# Fitting an antibody to an XRE family regulator

This site on a bacterial XRE family transcriptional regulator mixes greasy helical surface with exposed loop backbone and acidic side chains. A binder has to cover the first while finding polar partners for the rest. No measured binding data enter this account; every structure and outcome is predicted.

Target: MTAAAAAPASQAEEFNPDPGALLDAVTKHLNLKNDAALARALEFAPPVISKIRHSKLPVGAMALIRMHEVSGIEIKDLRALMGDRRKHFRGQASE

Starting antibody Fv: VH: EVQLLESGGGLVQPGGSLRLSCAASGFSISRYLLSWVRQAPGKGLELVSDIRSRALGYATYYSDSVKDRFTISRDDSKNTLYLQMNSLRAEDTAVYYCTVIKSIRKQYWGQGTLVTVSS VL: DIQLTQSPSSLSASVGDRVTITCRASQSVISARINLLHWYQQKPGKAPKLLIYRASSLQSGVPSRFSGSGSGTDFTLTISSLQPEDFATYYCQHVPYLGSTFGGGTKVEIK

In silico complex, binder last:
Amino acid sequence: MTAAAAAPASQAEEFNPDPGALLDAVTKHLNLKNDAALARALEFAPPVISKIRHSKLPVGAMALIRMHEVSGIEIKDLRALMGDRRKHFRGQASE
Amino acid sequence: EVQLLESGGGLVQPGGSLRLSCAASGFSISRYLLSWVRQAPGKGLELVSDIRSRALGYATYYSDSVKDRFTISRDDSKNTLYLQMNSLRAEDTAVYYCTVIKSIRKQYWGQGTLVTVSS
Amino acid sequence: DIQLTQSPSSLSASVGDRVTITCRASQSVISARINLLHWYQQKPGKAPKLLIYRASSLQSGVPSRFSGSGSGTDFTLTISSLQPEDFATYYCQHVPYLGSTFGGGTKVEIK
Repeated sequence: MTAAAAAPASQAEEFNPDPGALLDAVTKHLNLKNDAALARALEFAPPVISKIRHSKLPVGAMALIRMHEVSGIEIKDLRALMGDRRKHFRGQASE
Repeated sequence: EVQLLESGGGLVQPGGSLRLSCAASGFSISRYLLSWVRQAPGKGLELVSDIRSRALGYATYYSDSVKDRFTISRDDSKNTLYLQMNSLRAEDTAVYYCTVIKSIRKQYWGQGTLVTVSS
Repeated sequence: DIQLTQSPSSLSASVGDRVTITCRASQSVISARINLLHWYQQKPGKAPKLLIYRASSLQSGVPSRFSGSGSGTDFTLTISSLQPEDFATYYCQHVPYLGSTFGGGTKVEIK
């Protein structure tokens, strides 16, 4: 009899995206000095990056798309940097 | 379809100048890393220069062999990359390739233009 | 700058042989958890053609006999069964934020 608890364990597994890890990796990859420089490169207002870093605003689809456009890093790899194990972000064309 | 076409190569005497152009078609270059890569006859590939997008401040890199003699530039409205080559030397003789890096997996090359520096 | 050292500089092999080419970087090429190391094939008179990106990912349209492996500083390109059309020079490439670099190349000759 196989362990029937595998599904409850996977459901109980906490998913805690690390937006700071994503921001730091992209900043380092682009050789940028700080969050203000990252905001300018992504064409966001400076408070947006700070809010993402402090989990006051989620990393949304637009942020991932702009990071991809500026850095060349694929969206799946950007999601992996913040620990997101969901498949692709919502709003993408079906594939 | 992405196409990159280099032009402006030719024969030039040492100390002379040339300006290379690379016209891109099938996409806009405006967001991407652009490069010139050269290959001397019978030799390997050598980066000449890189240039980043406007959003990244047009940050540039030059190899030591060309620094202060060559200038990379881009005109995104004309979808064109340039290389101004001054004070040319015999060792600058090479095929010059234009490259575009749209993403880690989407890297494109032109067919090259020959620059020959000799008396 | 990161230096890439390819080995060997040239080799001769027969059709059907397994060929391995190495590329060693002077420093890690990992950025954003990605190996920024790529492999190119260049035939005489042609522009280089991308074979492998991110150390091990096969480019579209490239035959499956080509594979890449390694991480950080040590990388290998493998041709599992050499074909006559694989006569070419192979380059590894590192693509950082600025200042791409290439290995010295490996010329593969068919016996």

Antibody residues carry H: (heavy chain) or L: (light chain) and are numbered sequentially along each chain. Residues without a prefix, such as H29 or L30, belong to the target. Each candidate is built on the incumbent, the best design so far, and compared with it.

## 1. What happens with L:I34L and L:R54F?

The candidate scores far below the starting design. In the incumbent, L:I34 in CDR-L1 rests against I73 and D77, while L:R54 in CDR-L2 forms a salt bridge with D77. The new pose is too uncertain to interpret, and neither substitution can be singled out.

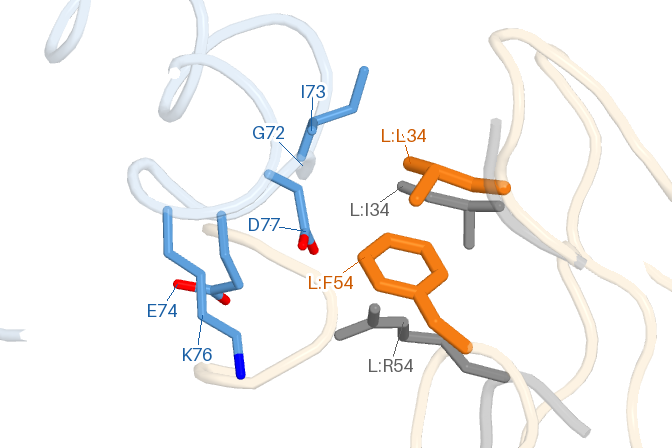
L:I34L and L:R54F near I73, K76 and D77, with old side chains gray, new ones orange and target residues blue. Here and below, any dashes link polar atoms that lie close in one sampled model; some don't hold up in repeat predictions, and the text doesn't count them.

## 2. How does H:A55V fare?

Computed binding goes up, and this becomes the incumbent. Alanine in CDR-H2 only grazes A41 and E43, whereas valine packs against both and reaches V70. Its two extra methyl groups probably fill spare room, outweighing a lost contact between H:I104 and I73.

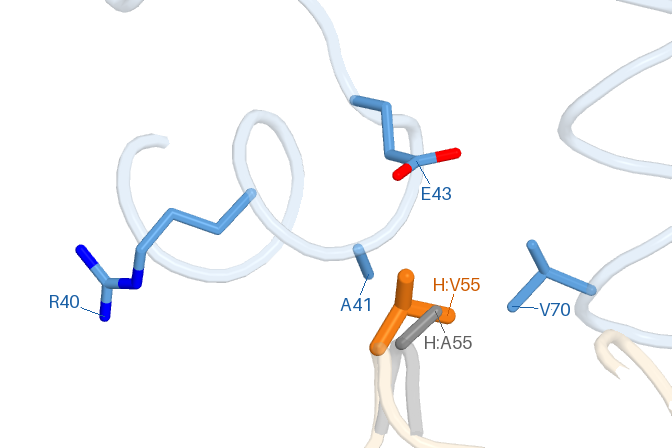
H:A55V beside R40, A41, E43 and V70.

## 3. What follows from H:I104L, L:S31T and L:R33G?

The modelled interface deteriorates sharply. In CDR-H3, H:L104 keeps the backbone hydrogen bond to G72 but stops packing there. In CDR-L1, L:T31 touches H29 without serine's hydrogen bond, and L:G33 gives up L81. Any of these losses could matter, and a new contact from L:A32 to A25 does not compensate.

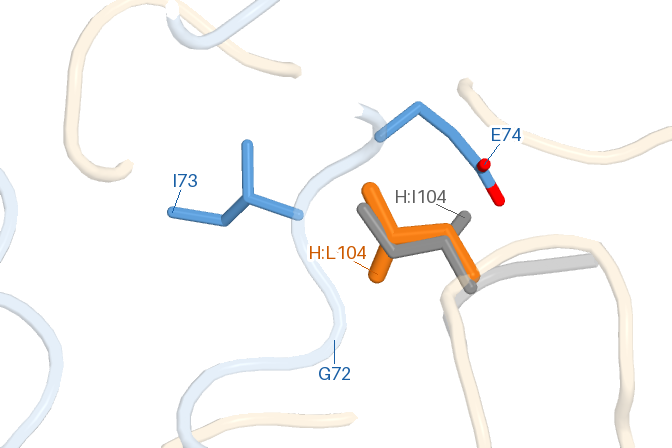
H:I104L beside G72, I73 and E74.

## 4. Where do H:R31K, H:Y32L and L:Y97Q lead?

The candidate ranks higher, and all three are carried forward. In CDR-L3, tyrosine lies against L30 and N31; glutamine keeps L30 and both touches and hydrogen-bonds to H29. In CDR-H1, H:K31 retains the salt bridge to E69, dropping one to E43 but escaping the like charge of R66, while H:L32 leaves E69. Elsewhere, H:R52 gains a hydrogen bond to the L30 backbone. The new polar contacts plausibly help, but the credit cannot be divided.

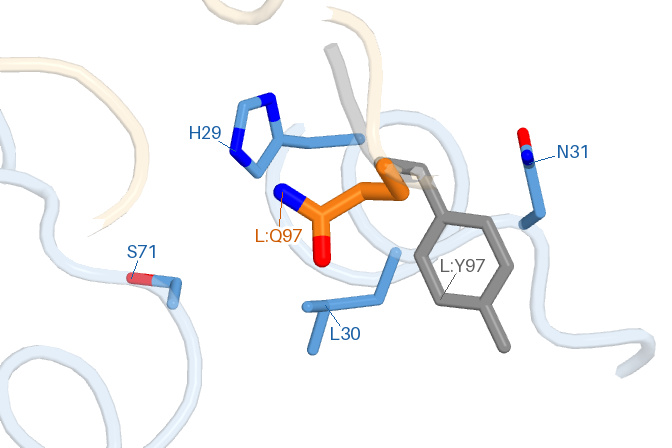
L:Y97Q beside H29, L30 and N31.

## 5. What does L:I34R do?

It underperforms badly in silico, and no reliable pose emerges. Isoleucine covers I73 and D77, and arginine might seem a natural partner for the aspartate. This lone substitution suggests that compact nonpolar packing matters more here than an opposite charge.

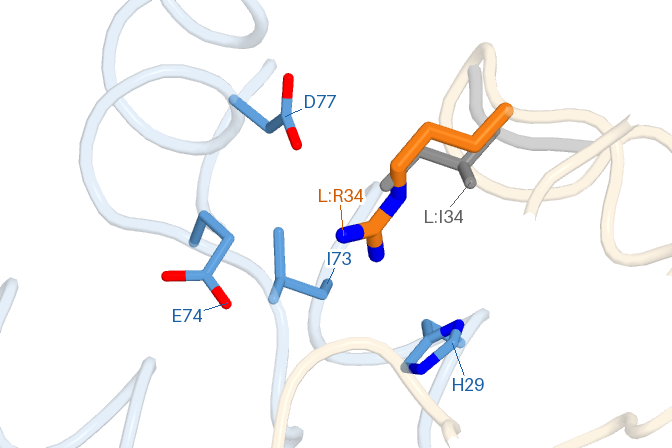
L:I34R, laid onto the earlier pose, near I73, E74 and D77.

## 6. What comes of H:R54H, H:V55N and H:S103K?

The ranking hardly moves, so the incumbent stays. H:H54 loses the salt bridge to E43, and H:K103 no longer touches G72. H:N55 trades packing on E43 and V70 for hydrogen bonds to the A41 backbone, while H:K31 switches from E69 to E43. Gains and losses appear to cancel.

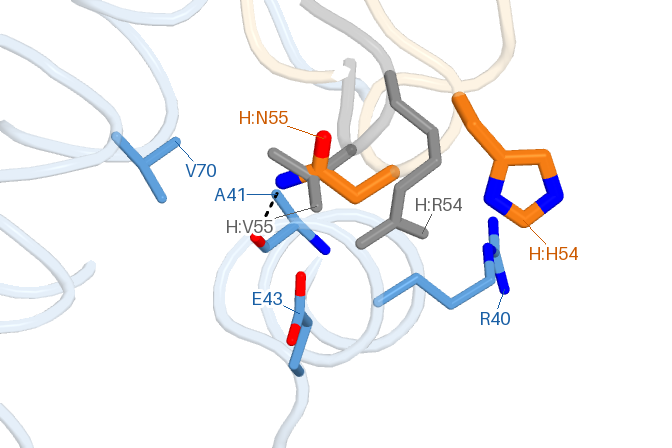
H:V55N and H:R54H near A41, E43 and V70.

## 7. How do H:V55A and L:Q97R compare?

They rank far lower, with no trustworthy pose. The pair removes the valine that reaches V70 and the glutamine that bonds to H29. Because the starting design accommodates H:A55, suspicion falls on the long, charged arginine, though it is not tested alone.

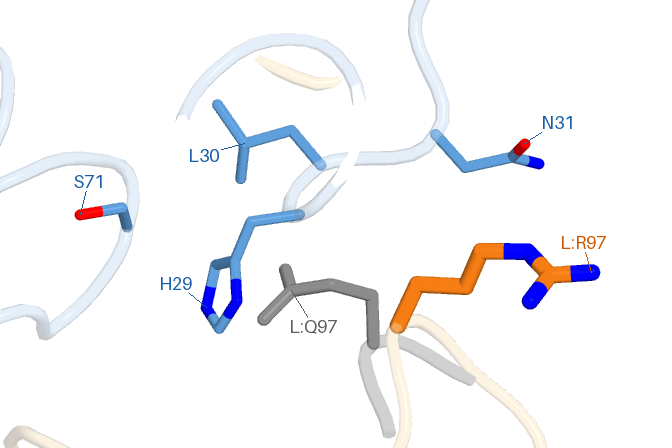
L:Q97R near H29, L30 and N31.

## 8. What is the effect of H:R52A and H:V55I?

Predicted binding goes down and the pose shifts. H:A52 cannot make arginine's hydrogen bond to the L30 backbone, and H:I55 keeps A41 and E43 but misses V70. Salt bridges to E43 and E69 vanish, although L:R33 gains one to D77. Isoleucine may fit less neatly than valine, but either substitution could drive the shift.

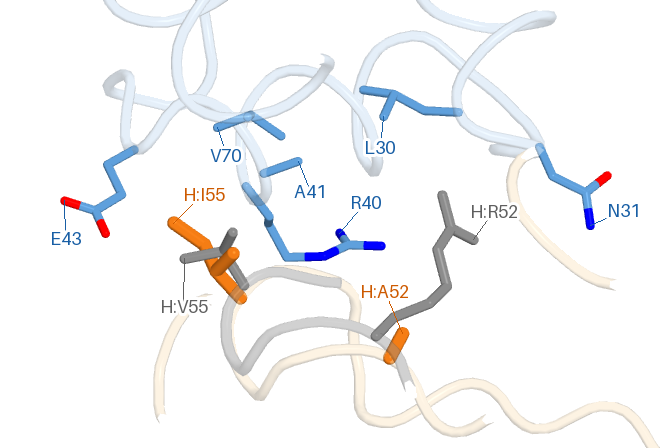
H:V55I and H:R52A near L30, A41, E43 and V70.

## 9. What about H:V55Y?

This candidate scores below the incumbent. Tyrosine touches E43 but loses A41 and V70, and neighboring H:R54 loses its salt bridge to E43. The ring is probably too large for the space that valine fills.

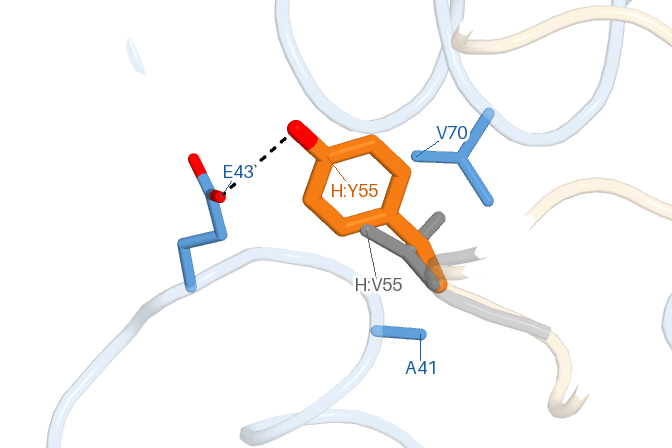
H:V55Y beside A41, E43 and V70.

## 10. What do H:S103N and L:L36T bring?

The modelled interface deteriorates. Serine sits against G72, whereas asparagine only brushes H68, G72 and E74. In CDR-L1, the shorter threonine loses leucine's contact with H29. Contacts with I73 and L81 also lapse, so looser packing overall is a likely cause.

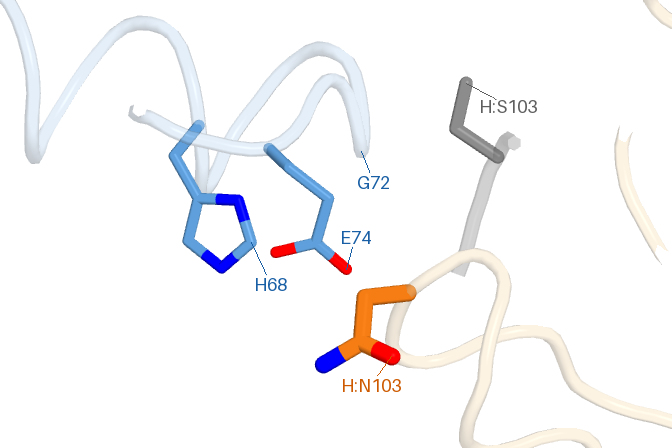
H:S103N near H68, G72 and E74, with the old binder laid onto the new pose.

## 11. What results from L:R54S and L:V95L?

The pair outperforms the incumbent in silico and replaces it. L:R54 bridges to D77 but also sits near the positive K76; serine makes no lasting contact. Position L:95 in CDR-L3 stays off the target before and after. Relief of charge repulsion may explain the gain, or leucine may help indirectly.

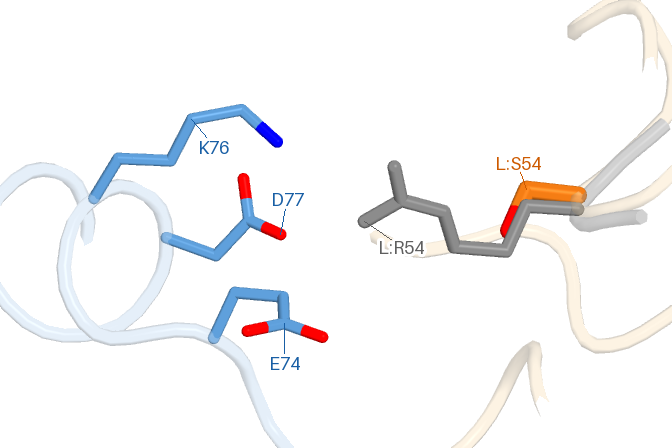
L:R54S near E74, K76 and D77.

## 12. How do H:R52H, H:R54P and L:I34Y perform?

Computed binding falls steeply. Tyrosine keeps I73 and D77 and adds hydrogen bonds to D77 and the E74 backbone. However, the heavy-chain substitutions remove links to L30 and E43, and both the H:K31 salt bridge to E69 and the H:I104 backbone bond to G72 disappear. The bulky ring or the rigid proline may disturb the wider fit.

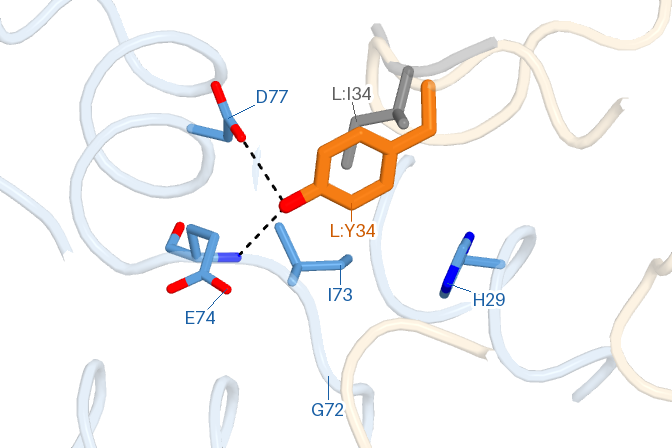
L:I34Y near G72, I73, E74 and D77.

## 13. What is the result of L:L98V?

The candidate scores level with the incumbent and is not kept. Neither side chain at this CDR-L3 position holds a contact with the target, which probably explains the indifference.

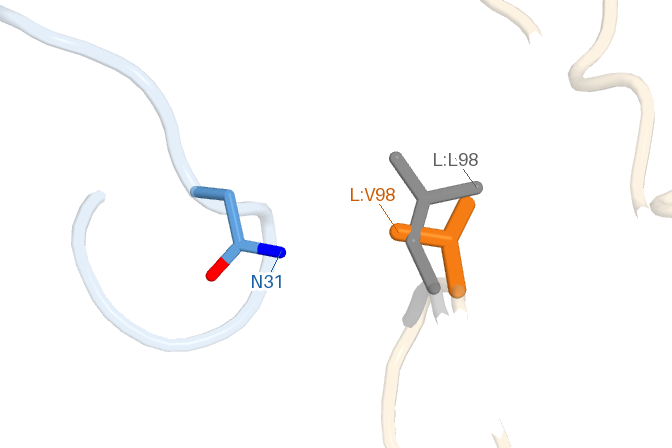
L:L98V with N31.

## 14. What happens with L:L36K?

It ranks much lower. Lysine packs against H29, as leucine does, and even adds a hydrogen bond to it, so the contacts do not explain the drop. One possibility is the cost of partly burying a charge.

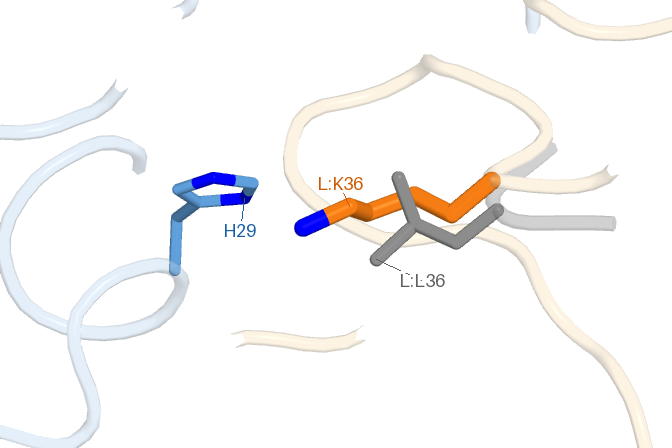
L:L36K beside H29.

## 15. Where do H:R52S and H:R105S leave the design?

Predicted binding is essentially unchanged, and the incumbent remains. H:S52 loses the bond to the L30 backbone, while H:S105 in CDR-H3 replaces a salt bridge to E74 with hydrogen bonds. Neither arginine appears indispensable, at least in this combination.

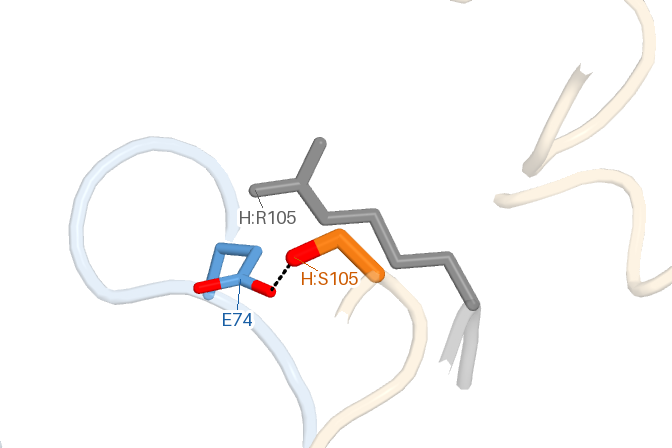
H:R105S beside E74.

## 16. What follows from L:S31G and L:Q97R?

The candidate scores far below the incumbent and finds no dependable pose. Both original side chains hydrogen-bond to H29, so the pair removes two partners of that histidine. Both candidates carrying L:R97 behave this way, which implicates arginine without isolating it.

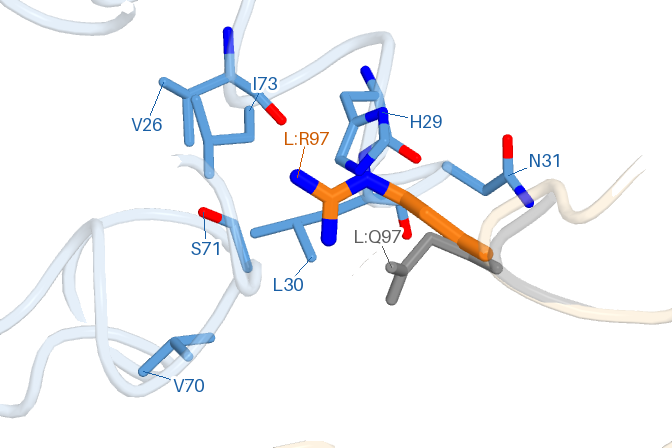
L:Q97R, laid onto the earlier pose, near H29, L30 and N31.

## The best design

Candidate 11 is the overall best, ranking far above the start with a confidently predicted interface. It carries H:R31K, H:Y32L, H:A55V, L:R54S, L:V95L and L:Y97Q.

Final sequence: VH: EVQLLESGGGLVQPGGSLRLSCAASGFSISKLLLSWVRQAPGKGLELVSDIRSRVLGYATYYSDSVKDRFTISRDDSKNTLYLQMNSLRAEDTAVYYCTVIKSIRKQYWGQGTLVTVSS VL: DIQLTQSPSSLSASVGDRVTITCRASQSVISARINLLHWYQQKPGKAPKLLIYSASSLQSGVPSRFSGSGSGTDFTLTISSLQPEDFATYYCQHLPQLGSTFGGGTKVEIK

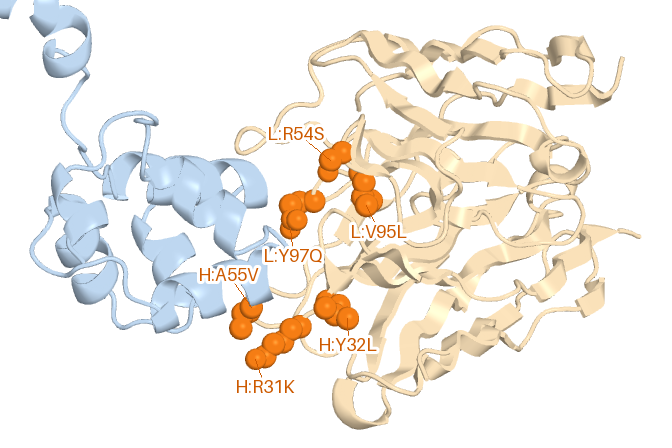
The final complex, with the target pale blue, the binder pale orange and side chains that differ from the start as orange spheres.

## What this target wants

The predictions favor compact nonpolar side chains at the packing positions: valine at H:55 against A41, E43 and V70, and isoleucine at L:34 against I73 and D77. H:I104 adds packing on I73 and a backbone bond to G72, while L:R33 reaches A80 and L81.

Around H29, they favor neutral partners, with hydrogen bonds from L:S31 and L:Q97 and packing from L:L36. H:K31, H:R54 and H:R105 pair with E69, E43 and E74, although these salt bridges seem more negotiable.

They disfavor a large ring at H:55 and positive charge at L:34 or L:36. Less certainly, they also disfavor arginine at L:97, or at L:54 beside K76. An added hydrogen bond or an opposite charge does not by itself raise predicted binding; the side chain also has to suit its surroundings.